Engineer: What is the target, and what are we working from?

Analyst: It is a cytochrome oxidase subunit II copper A binding domain-containing protein from unclassified Planctomycetaceae, possibly shown as a single domain. In oxidases of this family, the copper A site takes up electrons for the enzyme. The binder is a nanobody, a single antibody domain that makes contact mainly through three loops, CDR1 to CDR3.

Engineer: Here are the two sequences.
Target: MKTRKQYFSFNCRLTIVAVFLFVGCTSEPVAPIHQVKIEMIGNDFKWNSRYAGRDGEFNTEDDRLAKQVLHVPLEADIEIVLKSRDYLYTLELPFADKEEIAVPDLAFSLQFKADRLGSFKMPGSQMCGYTHPDLIGTLIIESQEEFSRWLDRNRNGDVAD
Starting nanobody: EVQLQASGGGLVQAGGSLRLSCAASGSIRNIFVSAWYRQSPGKERELVAKSRRGRLTYADSVKGRFTISNDAAKNTVDLQMNSLKPEDTAVYYCNAIILLGGSSDGPYKIVWGQGTQVTVSS

A model of the two together, with the target as the first chain:
């Protein structure tokens, strides 16, 4: 195991050569993801989220869906764009000592560095602090490898929990 | 009915300063969020500065050069722009979220002001 610059996605191929059976595992460096942009939309006392594709745009085939649980890789710069379809919502991020609002027809952002591993609460509320279980989010900061695996599990628009 | 009127734009040389003002027709104490946006030709409107209950946010391109503030005596939301650069050339818009009942759990309104042109010559 090397430094953080050596993130790997393991690809194992069965190769049969001559008399011996070889299981060839190659360790390919996965390009680290240093920027993550997430759109988080409040509606009916719930968060629905999606990740921007590699071009920073939503509405690509690479968009990943989530609800209130967000996965991000260590050492990335994170932007959460907050929107709403109905009410005013708040999202707190005590991890970065930040908070922001989701407002219909406007978009405000939380920006922070994912500078340590862990699972962190993102308390959400509607109106003057009225809470609902589906507004209480979680930020999971994980290794580049774990994040890459999470992205692979959630291809084709499947919702991650 | 609350209205916003932006003023203070103009032509200035690079390195210069301007102060934009956004006058409100009602008390600014009812403003929950005040913001300045800008739009250059061919680009999307971008947030420049925002104030929410004293919490200030700035675009990275203006941090350290621009300051958003309230002036209760003039009933305005101001944007002080220092060390101006040609890339700051844009139409500037003020925006507010106004609480109609004086409480964040009550009715609110989003209001936009007219644009004011800022041109920074090299």
């Amino acid at each position: 195991m090397k430094t953080r610059k050596q993130y790997f996605s393991f690809n194992c191929r069965l190769t049969i050569v001559a008399v011996f059976l070889f299981v060839g595992c190659t360790s390919e460096p996965v390009a680290p993801i240093h920027q993550v942009k997430i759109e988080m939309i409040g509606n009916d006392f719930k968060w629905n989220s999606r990740y921007a594709g590699r071009d920073g745009e939503f509405n690509t085939e690479d968009d990943r869906l989530a609800k209130q649980v967000l996965h991000v890789p260590l050492e990335a710069d994170i932007e959460i764009v907050l929107k709403s379809r109905d009410y005013l919502y708040t999202l707190e991020l005590p991890f970065a000592d930040k908070e922001e609002i989701a407002v219909p027809d406007l978009a405000f952002s939380l920006q922070f560095k994912a500078d340590r591993l862990g699972s962190f609460k993102m308390p959400g509320s509607q109106m003057c602090g009225y809470t609902h279980p589906d507004l209480i989010g979680t930020l999971i900061i994980e290794s580049q490898e774990e994040f890459s695996r999470w992205l692979d599990r959630n291809r084709n628009g499947d919702v991650a929990d | 009915e609350v209205q916003l009127q932006a003023s203070g734009g103009g032509l200035v040389q690079a390195g210069g300063s301007l102060r934009l003002s956004c006058a409100a027709s009602g008390s600014i104490r009812n403003i929950f969020v005040s913001a300045w946006y800008r739009q250059s030709p061919g680009k999307e409107r971008e947030l420049v500065a925002k104030s929410r209950r004293g919490r200030l946010t700035y675009a990275d391109s203006v941090k350290g050069r621009f300051t958003i503030s309230n002036d209760a005596a003039k009933n305005t939301v101001d944007l002080q722009m220092n060390s101006l650069k040609p890339e700051d050339t844009a139409v500037y818009y003020c925006n507010a979220i106004i609480l109609l009942g004086g409480s964040s759990d009550g009715p609110y309104k989003i209001v936009w002001g007219q644009g004011t042109q800022v041109t920074v010559s090299s």

Engineer: Where does the nanobody sit?

Analyst: On an acidic strand, target Asp97 to Glu100, that runs into a greasy patch of Ile101, Val103, Pro104, Leu106 and Phe108, with Leu88 and Met127 nearby. Numbers count along each chain as shown, not by an antibody scheme. Both the complexes and their binding outcomes are computed from models; nothing here is measured.

Engineer: The first round makes two CDR2 changes: lysine 50 to histidine and arginine 55 to asparagine.

Analyst: Predicted affinity falls sharply, so the baseline stands. In it, binder Lys50 forms a salt bridge with target Glu100 and rests on Phe108, while Arg55 pairs with Glu99. With the changes, the model finds no placement it trusts. Weaker positive charge opposite an acidic strand is a likely reason.

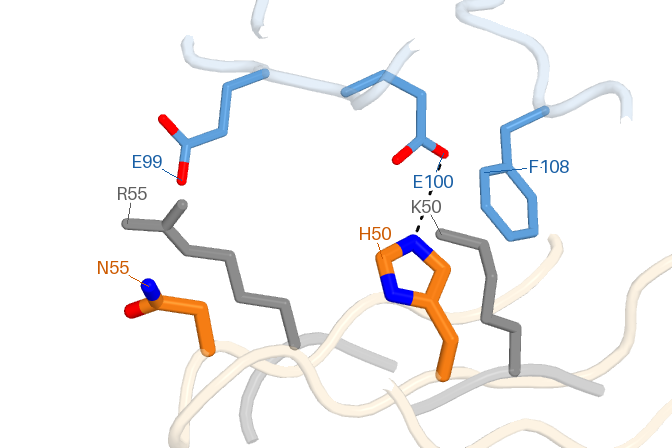
Binder lysine 50 to histidine and arginine 55 to asparagine, with the old side chains gray, the new ones orange, and target Glu99, Glu100 and Phe108 blue. These views use one predicted model apiece and draw its polar contacts as dashes; the text follows the consensus of the predictions, so the two can differ.

Engineer: Next, lysine 50 to tryptophan, with aspartate 105 to methionine in CDR3.

Analyst: This pair is also predicted to destabilize the complex badly, and the baseline is kept. Tryptophan could still lie against target Phe108, but it has no charge to offer Glu100, which may be the problem. Asp105 only grazes target Cys128 beforehand. The new pose is too uncertain to read, and the two changes can't be separated.

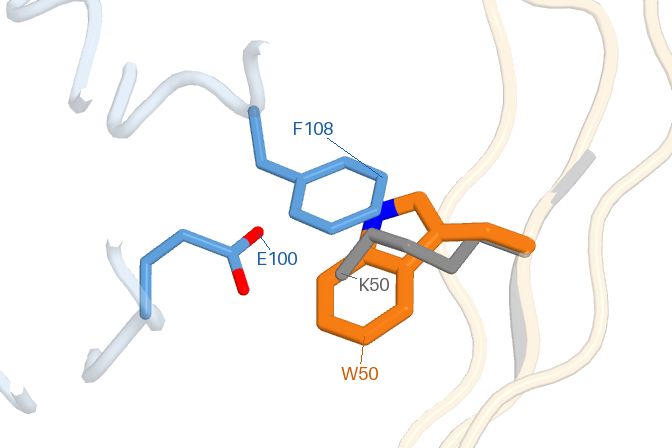
Binder lysine 50 to tryptophan, laid onto the earlier design's pose, beside target Glu100 and Phe108.

Engineer: What about arginine 52 to lysine in CDR2, plus isoleucine 110 to serine in CDR3?

Analyst: A steep predicted loss of affinity; neither change is kept. Binder Arg52 pairs with target Glu99 and lies on Ile101, and Ile110 covers Leu106. Lysine keeps the positive charge, so lost charge is not the explanation. Small, polar serine is probably a poor partner for Leu106, though no reliable pose confirms it.

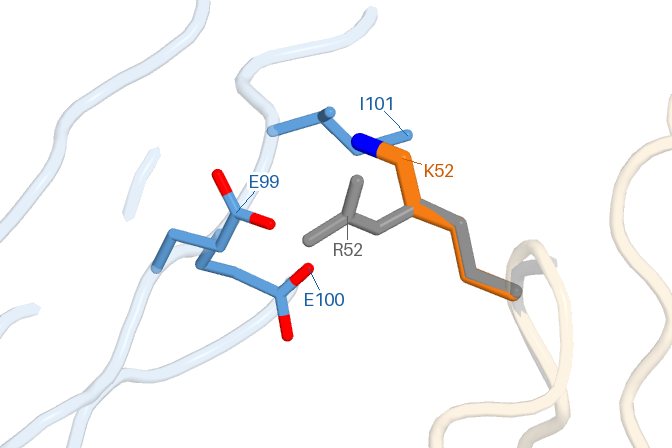
Binder arginine 52 to lysine, laid onto the earlier design's pose, beside target Glu99, Glu100 and Ile101.

Engineer: The same lysine at 52, now with tyrosine 108 to glutamate in CDR3?

Analyst: Predicted affinity again drops a long way, and the baseline is unchanged. Binder Tyr108 sits against target Leu88 and Pro104. A charged glutamate probably suits those two greasy residues badly. Lysine 52 has now been in two failing pairs but never tested alone, so its own effect stays unknown.

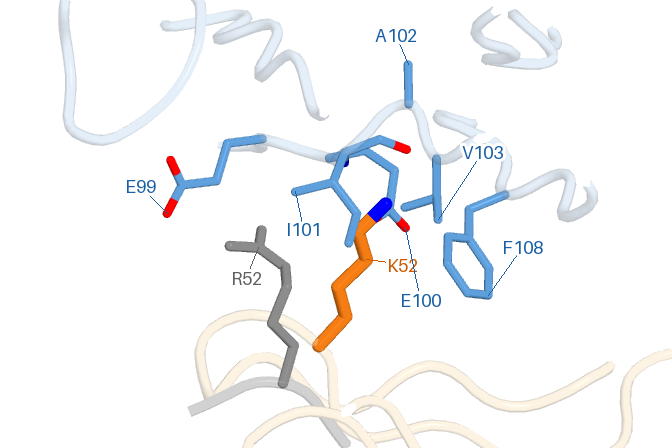
Binder arginine 52 to lysine, laid onto the earlier design's pose, near target Glu99, Glu100, Ile101, Ala102, Val103 and Phe108.

Engineer: Then arginine 52 to phenylalanine, with serine 103 to glycine in CDR3.

Analyst: This round is predicted to stabilize the complex greatly, and both changes enter the baseline. Phe52 gives up the salt bridge but spreads over target Glu99, Glu100 and Ile101. Around it, binder Phe32 and Val33 now reach Ile101, and Arg53 pairs with Glu99. A broad aromatic ring plausibly suits Ile101 while Arg53 answers the acid. Residue 103 has no steady contact before or after.

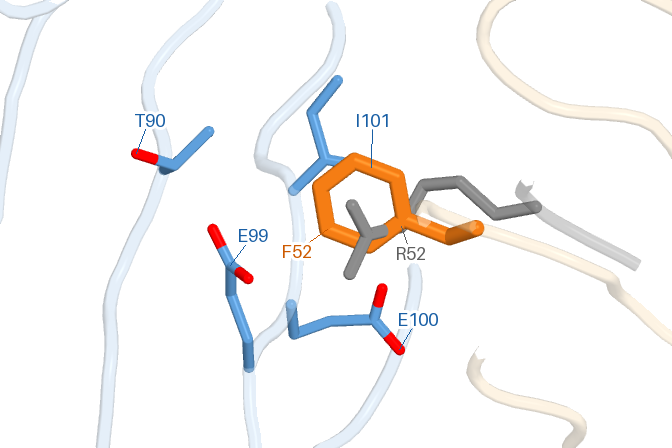
Binder arginine 52 to phenylalanine, beside target Thr90, Glu99, Glu100 and Ile101.

Engineer: On that new baseline, valine 33 to alanine in CDR1 and arginine 55 to tyrosine?

Analyst: Much weaker binding is predicted, so neither is adopted. In this baseline, binder Arg55 forms a salt bridge with target Asp97 and hydrogen-bonds to its backbone. Tyr55 still covers Lys98 and Glu99 but loses both links to Asp97, and Ala33 only brushes Ile101. The missing charge and the smaller side chain could each contribute.

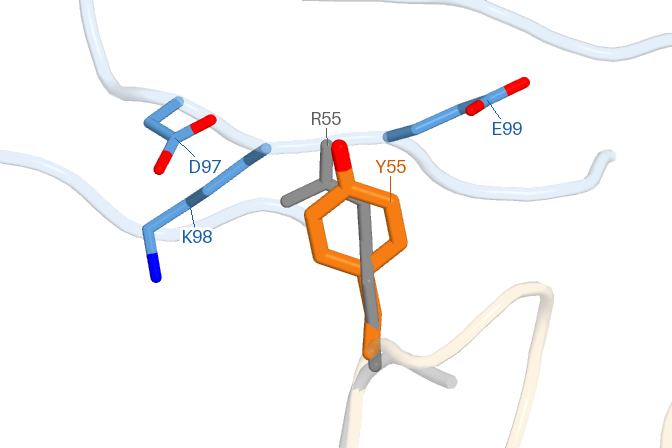
Binder arginine 55 to tyrosine, beside target Asp97, Lys98 and Glu99.

Engineer: Lysine 50 to serine and arginine 55 to glycine?

Analyst: Predicted affinity collapses, and the baseline holds. The pair removes the positive partners of target Glu100 and Asp97 together, and no dependable pose remains. Losing two charges facing acids is the likely cause, in line with the earlier losses at both positions.

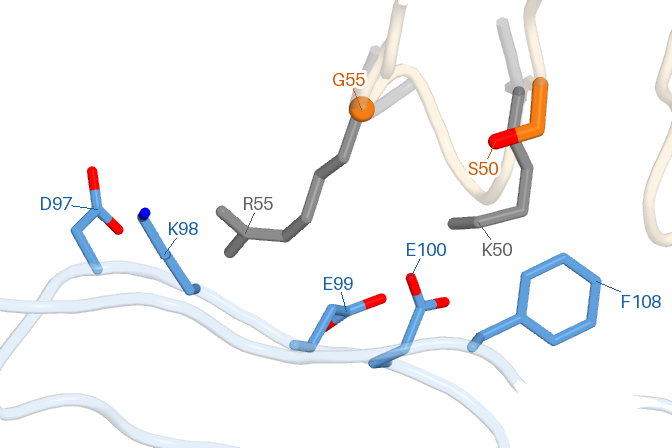
Binder lysine 50 to serine and arginine 55 to glycine, near target Asp97, Lys98, Glu99, Glu100 and Phe108.

Engineer: Does phenylalanine 52 to isoleucine work, alongside aspartate 105 to tyrosine?

Analyst: The complex is predicted to be strongly destabilized; the baseline keeps Phe52 and Asp105. Isoleucine is greasy too, but it lacks the flat ring that covers target Glu99, Glu100 and Ile101, which may matter. Asp105 merely grazes Gln126, though its change can't be ruled out as a cause. The modelled placement is unreliable.

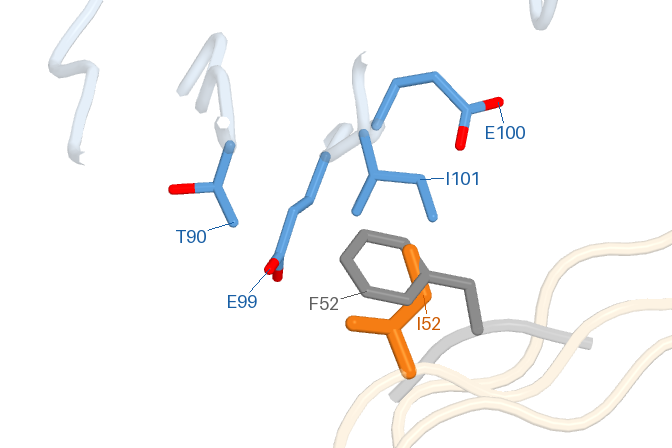
Binder phenylalanine 52 to isoleucine, beside target Thr90, Glu99, Glu100 and Ile101.

Engineer: Now two CDR3 changes: isoleucine 97 to valine and proline 107 to alanine.

Analyst: Predicted affinity rises, and both are carried forward. Val97 keeps its contact with target Val103 but drops Leu106, while binder Val33 gains Phe108. Perhaps the slightly smaller side chain lets the neighbors settle better. Residue 107 has no steady contact either way, so the contacts don't show what it adds.

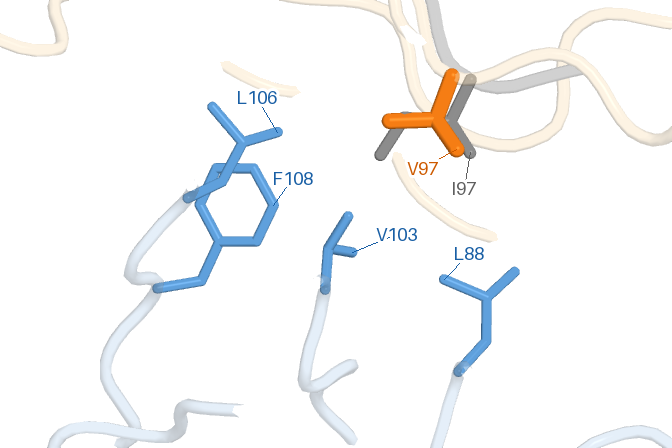
Binder isoleucine 97 to valine, beside target Leu88, Val103, Leu106 and Phe108.

Engineer: Phenylalanine 52 to tyrosine, with arginine 55 to aspartate?

Analyst: Weaker binding is predicted, though not a collapse, and the baseline stays. Tyr52 keeps all of Phe52's packing and adds a hydrogen bond to target Glu99. Asp55, however, loses Asp97 and Lys98 and only touches Glu99. Like charges facing each other probably account for much of the loss. In CDR3, Tyr108 lets go of Pro104, and Ile110 moves from Leu106 to Pro104.

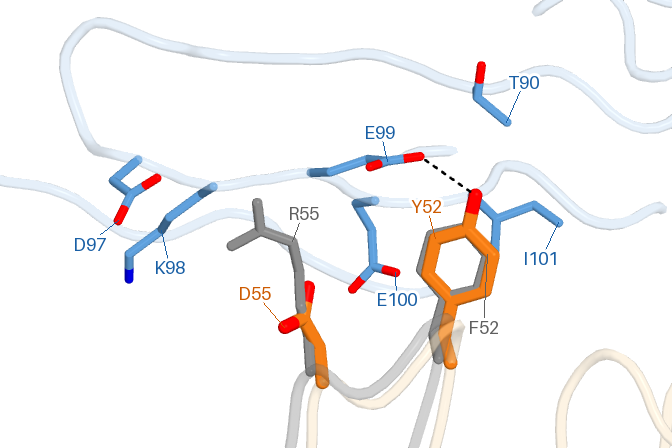
Binder phenylalanine 52 to tyrosine and arginine 55 to aspartate, near target Thr90, Asp97, Lys98, Glu99, Glu100 and Ile101.

Engineer: Serine 104 to glycine and tyrosine 108 to isoleucine, both in CDR3?

Analyst: Predicted affinity is essentially unchanged, so the baseline is left alone. Ile108 holds target Leu88 but not Pro104. Elsewhere, binder Phe32 loses Ile101 while Arg53 gains Met127. These gains and losses may roughly cancel. Residue 104 has no steady contact in either version.

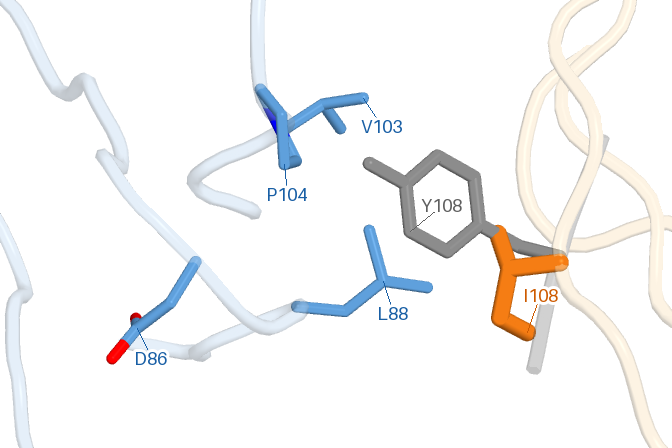
Binder tyrosine 108 to isoleucine, beside target Asp86, Leu88, Val103 and Pro104.

Engineer: Phenylalanine 32 to tyrosine in CDR1, with isoleucine at 52 again in place of phenylalanine?

Analyst: A large predicted loss; both phenylalanines stay. Phe32 lies on target Leu88 and Ile101, next to the ground Phe52 covers. Isoleucine 52 has now failed with two different partners, which hints that the ring matters there. The pose is not trustworthy enough to judge Tyr32.

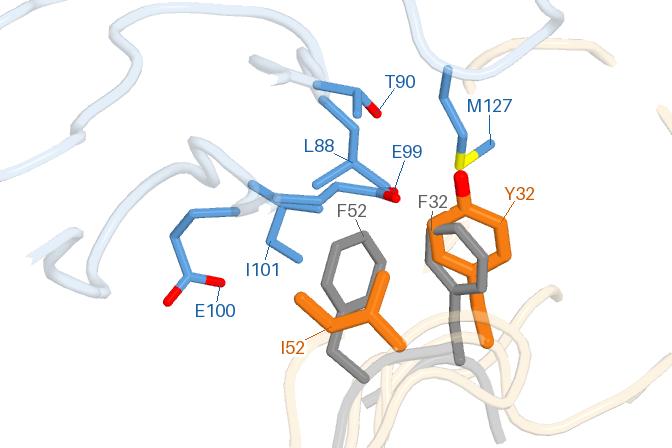
Binder phenylalanine 32 to tyrosine and phenylalanine 52 to isoleucine, near target Leu88, Thr90, Glu99, Glu100, Ile101 and Met127.

Engineer: Valine 33 to serine and tyrosine 108 to asparagine?

Analyst: Both are rejected, as the complex is predicted to be far less stable. Ser33 loses target Phe108 and barely meets Ile101; Asn108 keeps Leu88 but not Pro104. Binder Phe32 picks up Thr90, and Ile110 trades Leu106 for Pro104. Polar side chains against greasy residues are the likely weakness.

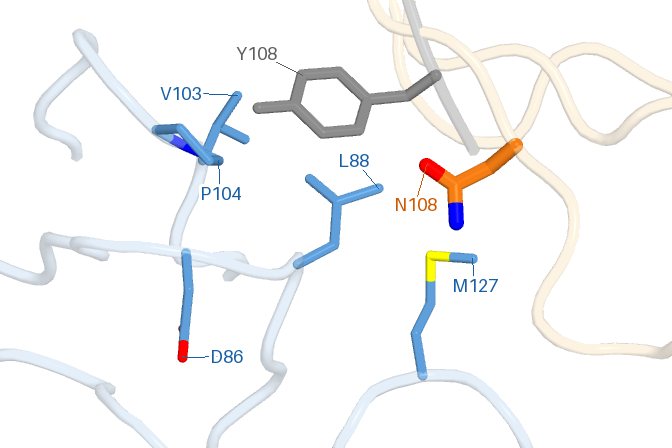
Binder tyrosine 108 to asparagine, near target Asp86, Leu88, Val103, Pro104 and Met127.

Engineer: Phenylalanine 52 to tryptophan, with tyrosine 108 to phenylalanine?

Analyst: No real change in predicted affinity, so the baseline remains. Trp52 retains every contact of Phe52 and adds target Thr90, while binder Arg55 loses Lys98. Phe108 still covers Leu88 and Pro104. Each swap keeps an aromatic ring in place, which probably explains the small effect.

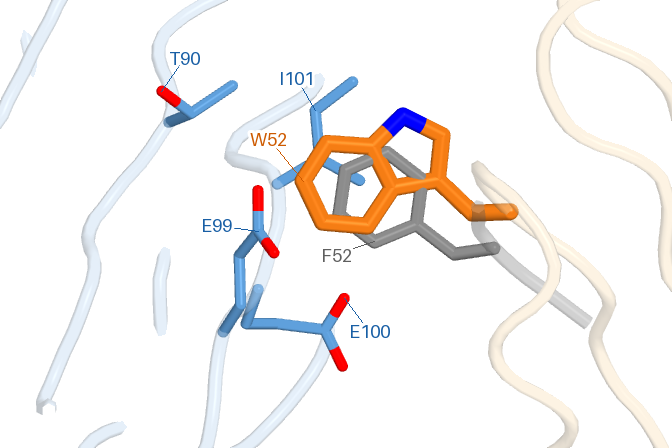
Binder phenylalanine 52 to tryptophan, beside target Thr90, Glu99, Glu100 and Ile101.

Engineer: Phenylalanine 32 to valine, together with serine 104 to glycine?

Analyst: The pair is predicted to stabilize the complex, and both changes join the baseline. Val32 leaves target Leu88 and Ile101 for Met127, and Gly104 just grazes Cys128. That is hardly more contact, so the contacts don't explain the gain.

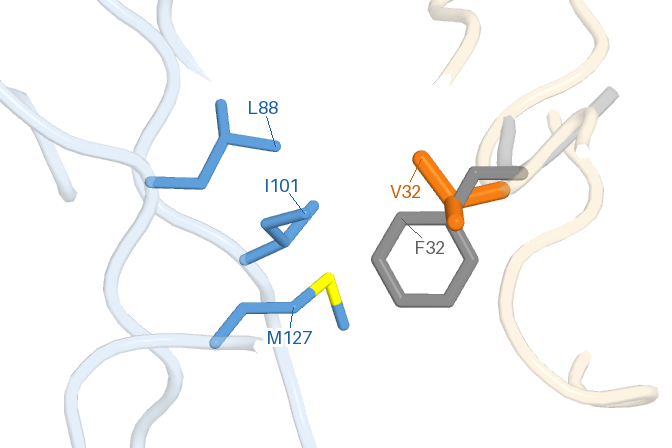
Binder phenylalanine 32 to valine, beside target Leu88, Ile101 and Met127.

Engineer: Phenylalanine 52 to methionine and isoleucine 110 to aspartate?

Analyst: Predicted affinity falls steeply, and neither is kept. Met52 covers all that Phe52 did, plus target Thr90. Asp110 leaves Val103 and Leu106 for Phe108, and the whole pose shifts: binder Val33 and Leu47 lose Phe108, and Arg55 pairs with Glu92. An acid among greasy residues is a likely culprit.

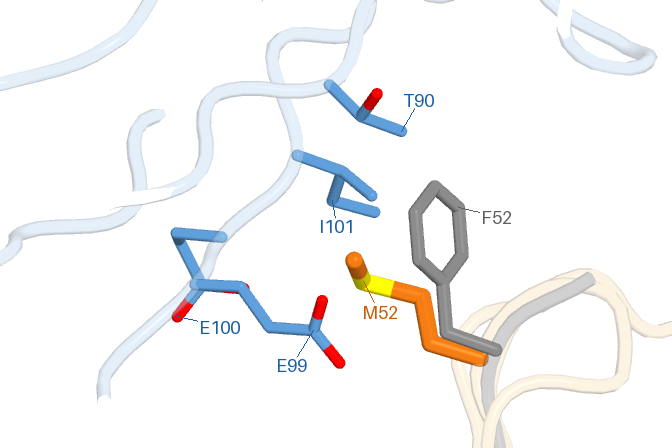
Binder phenylalanine 52 to methionine, with the old binder laid onto the new pose, near target Thr90, Glu99, Glu100 and Ile101.

Engineer: Valine 97 to alanine and isoleucine 110 to threonine?

Analyst: Binding is predicted to weaken, so the baseline stands. Ala97 loses target Leu88 and keeps Val103; Thr110 only skims Val103, Pro104 and Leu106. Binder Trp112 gains Leu106, evidently without making up the difference. Less greasy surface is the probable reason.

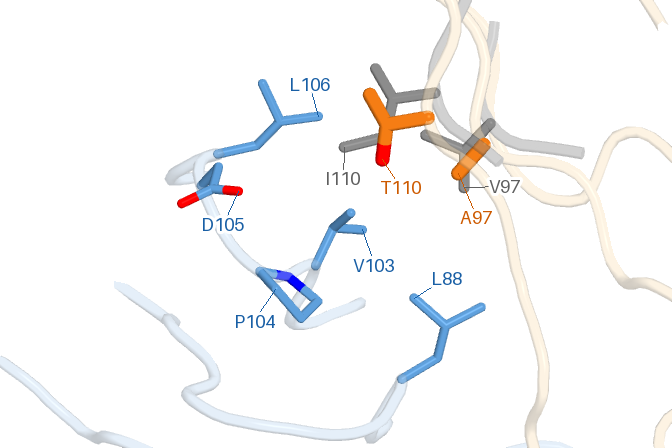
Binder valine 97 to alanine and isoleucine 110 to threonine, near target Leu88, Val103, Pro104, Asp105 and Leu106.

Engineer: And valine 32 to tyrosine with arginine 53 to tyrosine?

Analyst: The complex is predicted to be much less stable, and the baseline is retained. Tyr32 actually gains target Leu88 and Ile101 beside Met127. Tyr53, though, loses the salt bridge with Glu99, and binder Tyr108 and Ile110 let go of Pro104 and Leu106. The lost charge pair probably hurts, but the changes aren't separated.

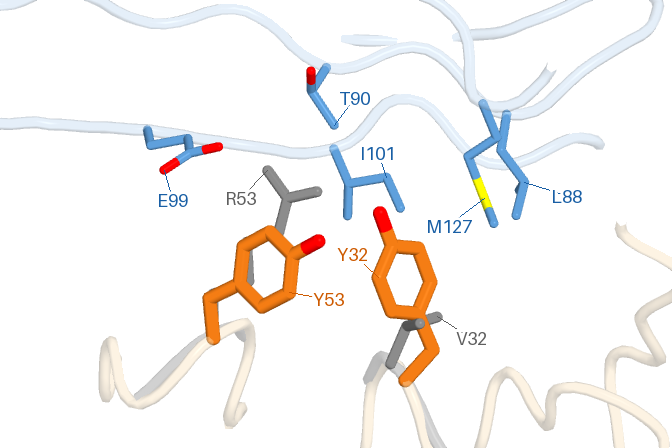
Binder valine 32 to tyrosine and arginine 53 to tyrosine, near target Leu88, Thr90, Glu99, Ile101 and Met127.

Engineer: Which design comes out on top?

Analyst: The one carrying phenylalanine 52, glycine 103, valine 97, alanine 107, valine 32 and glycine 104. Its predicted affinity is far above the starting design's.
Best design: EVQLQASGGGLVQAGGSLRLSCAASGSIRNIVVSAWYRQSPGKERELVAKSFRGRLTYADSVKGRFTISNDAAKNTVDLQMNSLKPEDTAVYYCNAVILLGGGGDGAYKIVWGQGTQVTVSS

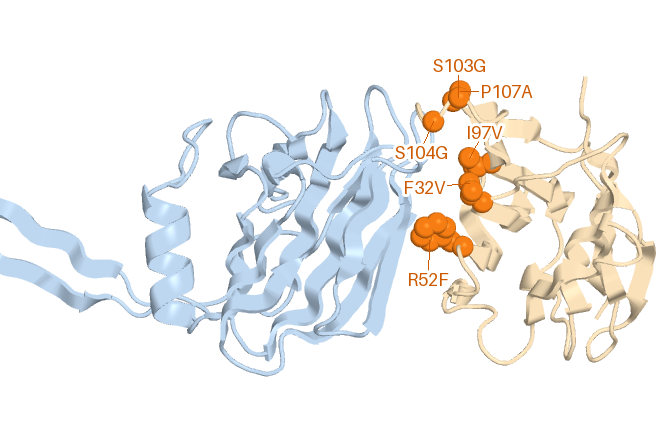
The whole final complex, with the target pale blue, the binder pale orange, and the side chains that differ from the start as orange spheres.

Engineer: So what does this target want from a binder?

Analyst: The predictions favor positive charge facing the acidic strand: Lys50 for Glu100, Arg53 for Glu99, Arg55 for Asp97. Every replacement tried at these positions lost, though always alongside another change. Between them, position 52 favors a broad aromatic: phenylalanine came in with the largest gain, and tryptophan held level. Isoleucine, methionine and lysine there appeared only in losing pairs, as did tyrosine, whose partner was the unfavorable aspartate 55.

Engineer: And the greasy patch?

Analyst: It favors modest hydrophobic side chains: Val33 on Ile101 and Phe108, Val97 on Leu88 and Val103, and Ile110 on Val103 and Leu106. Position 108 looks more tolerant, since tyrosine, phenylalanine and isoleucine came out about level. At 32, valine is favored, for reasons the contacts leave open. The things to avoid are acids at 55, 108 or 110, small or polar side chains at 33, 97 or 110, and giving up the positive charges. Most of these changes were tested in pairs, so they are leanings, not proof.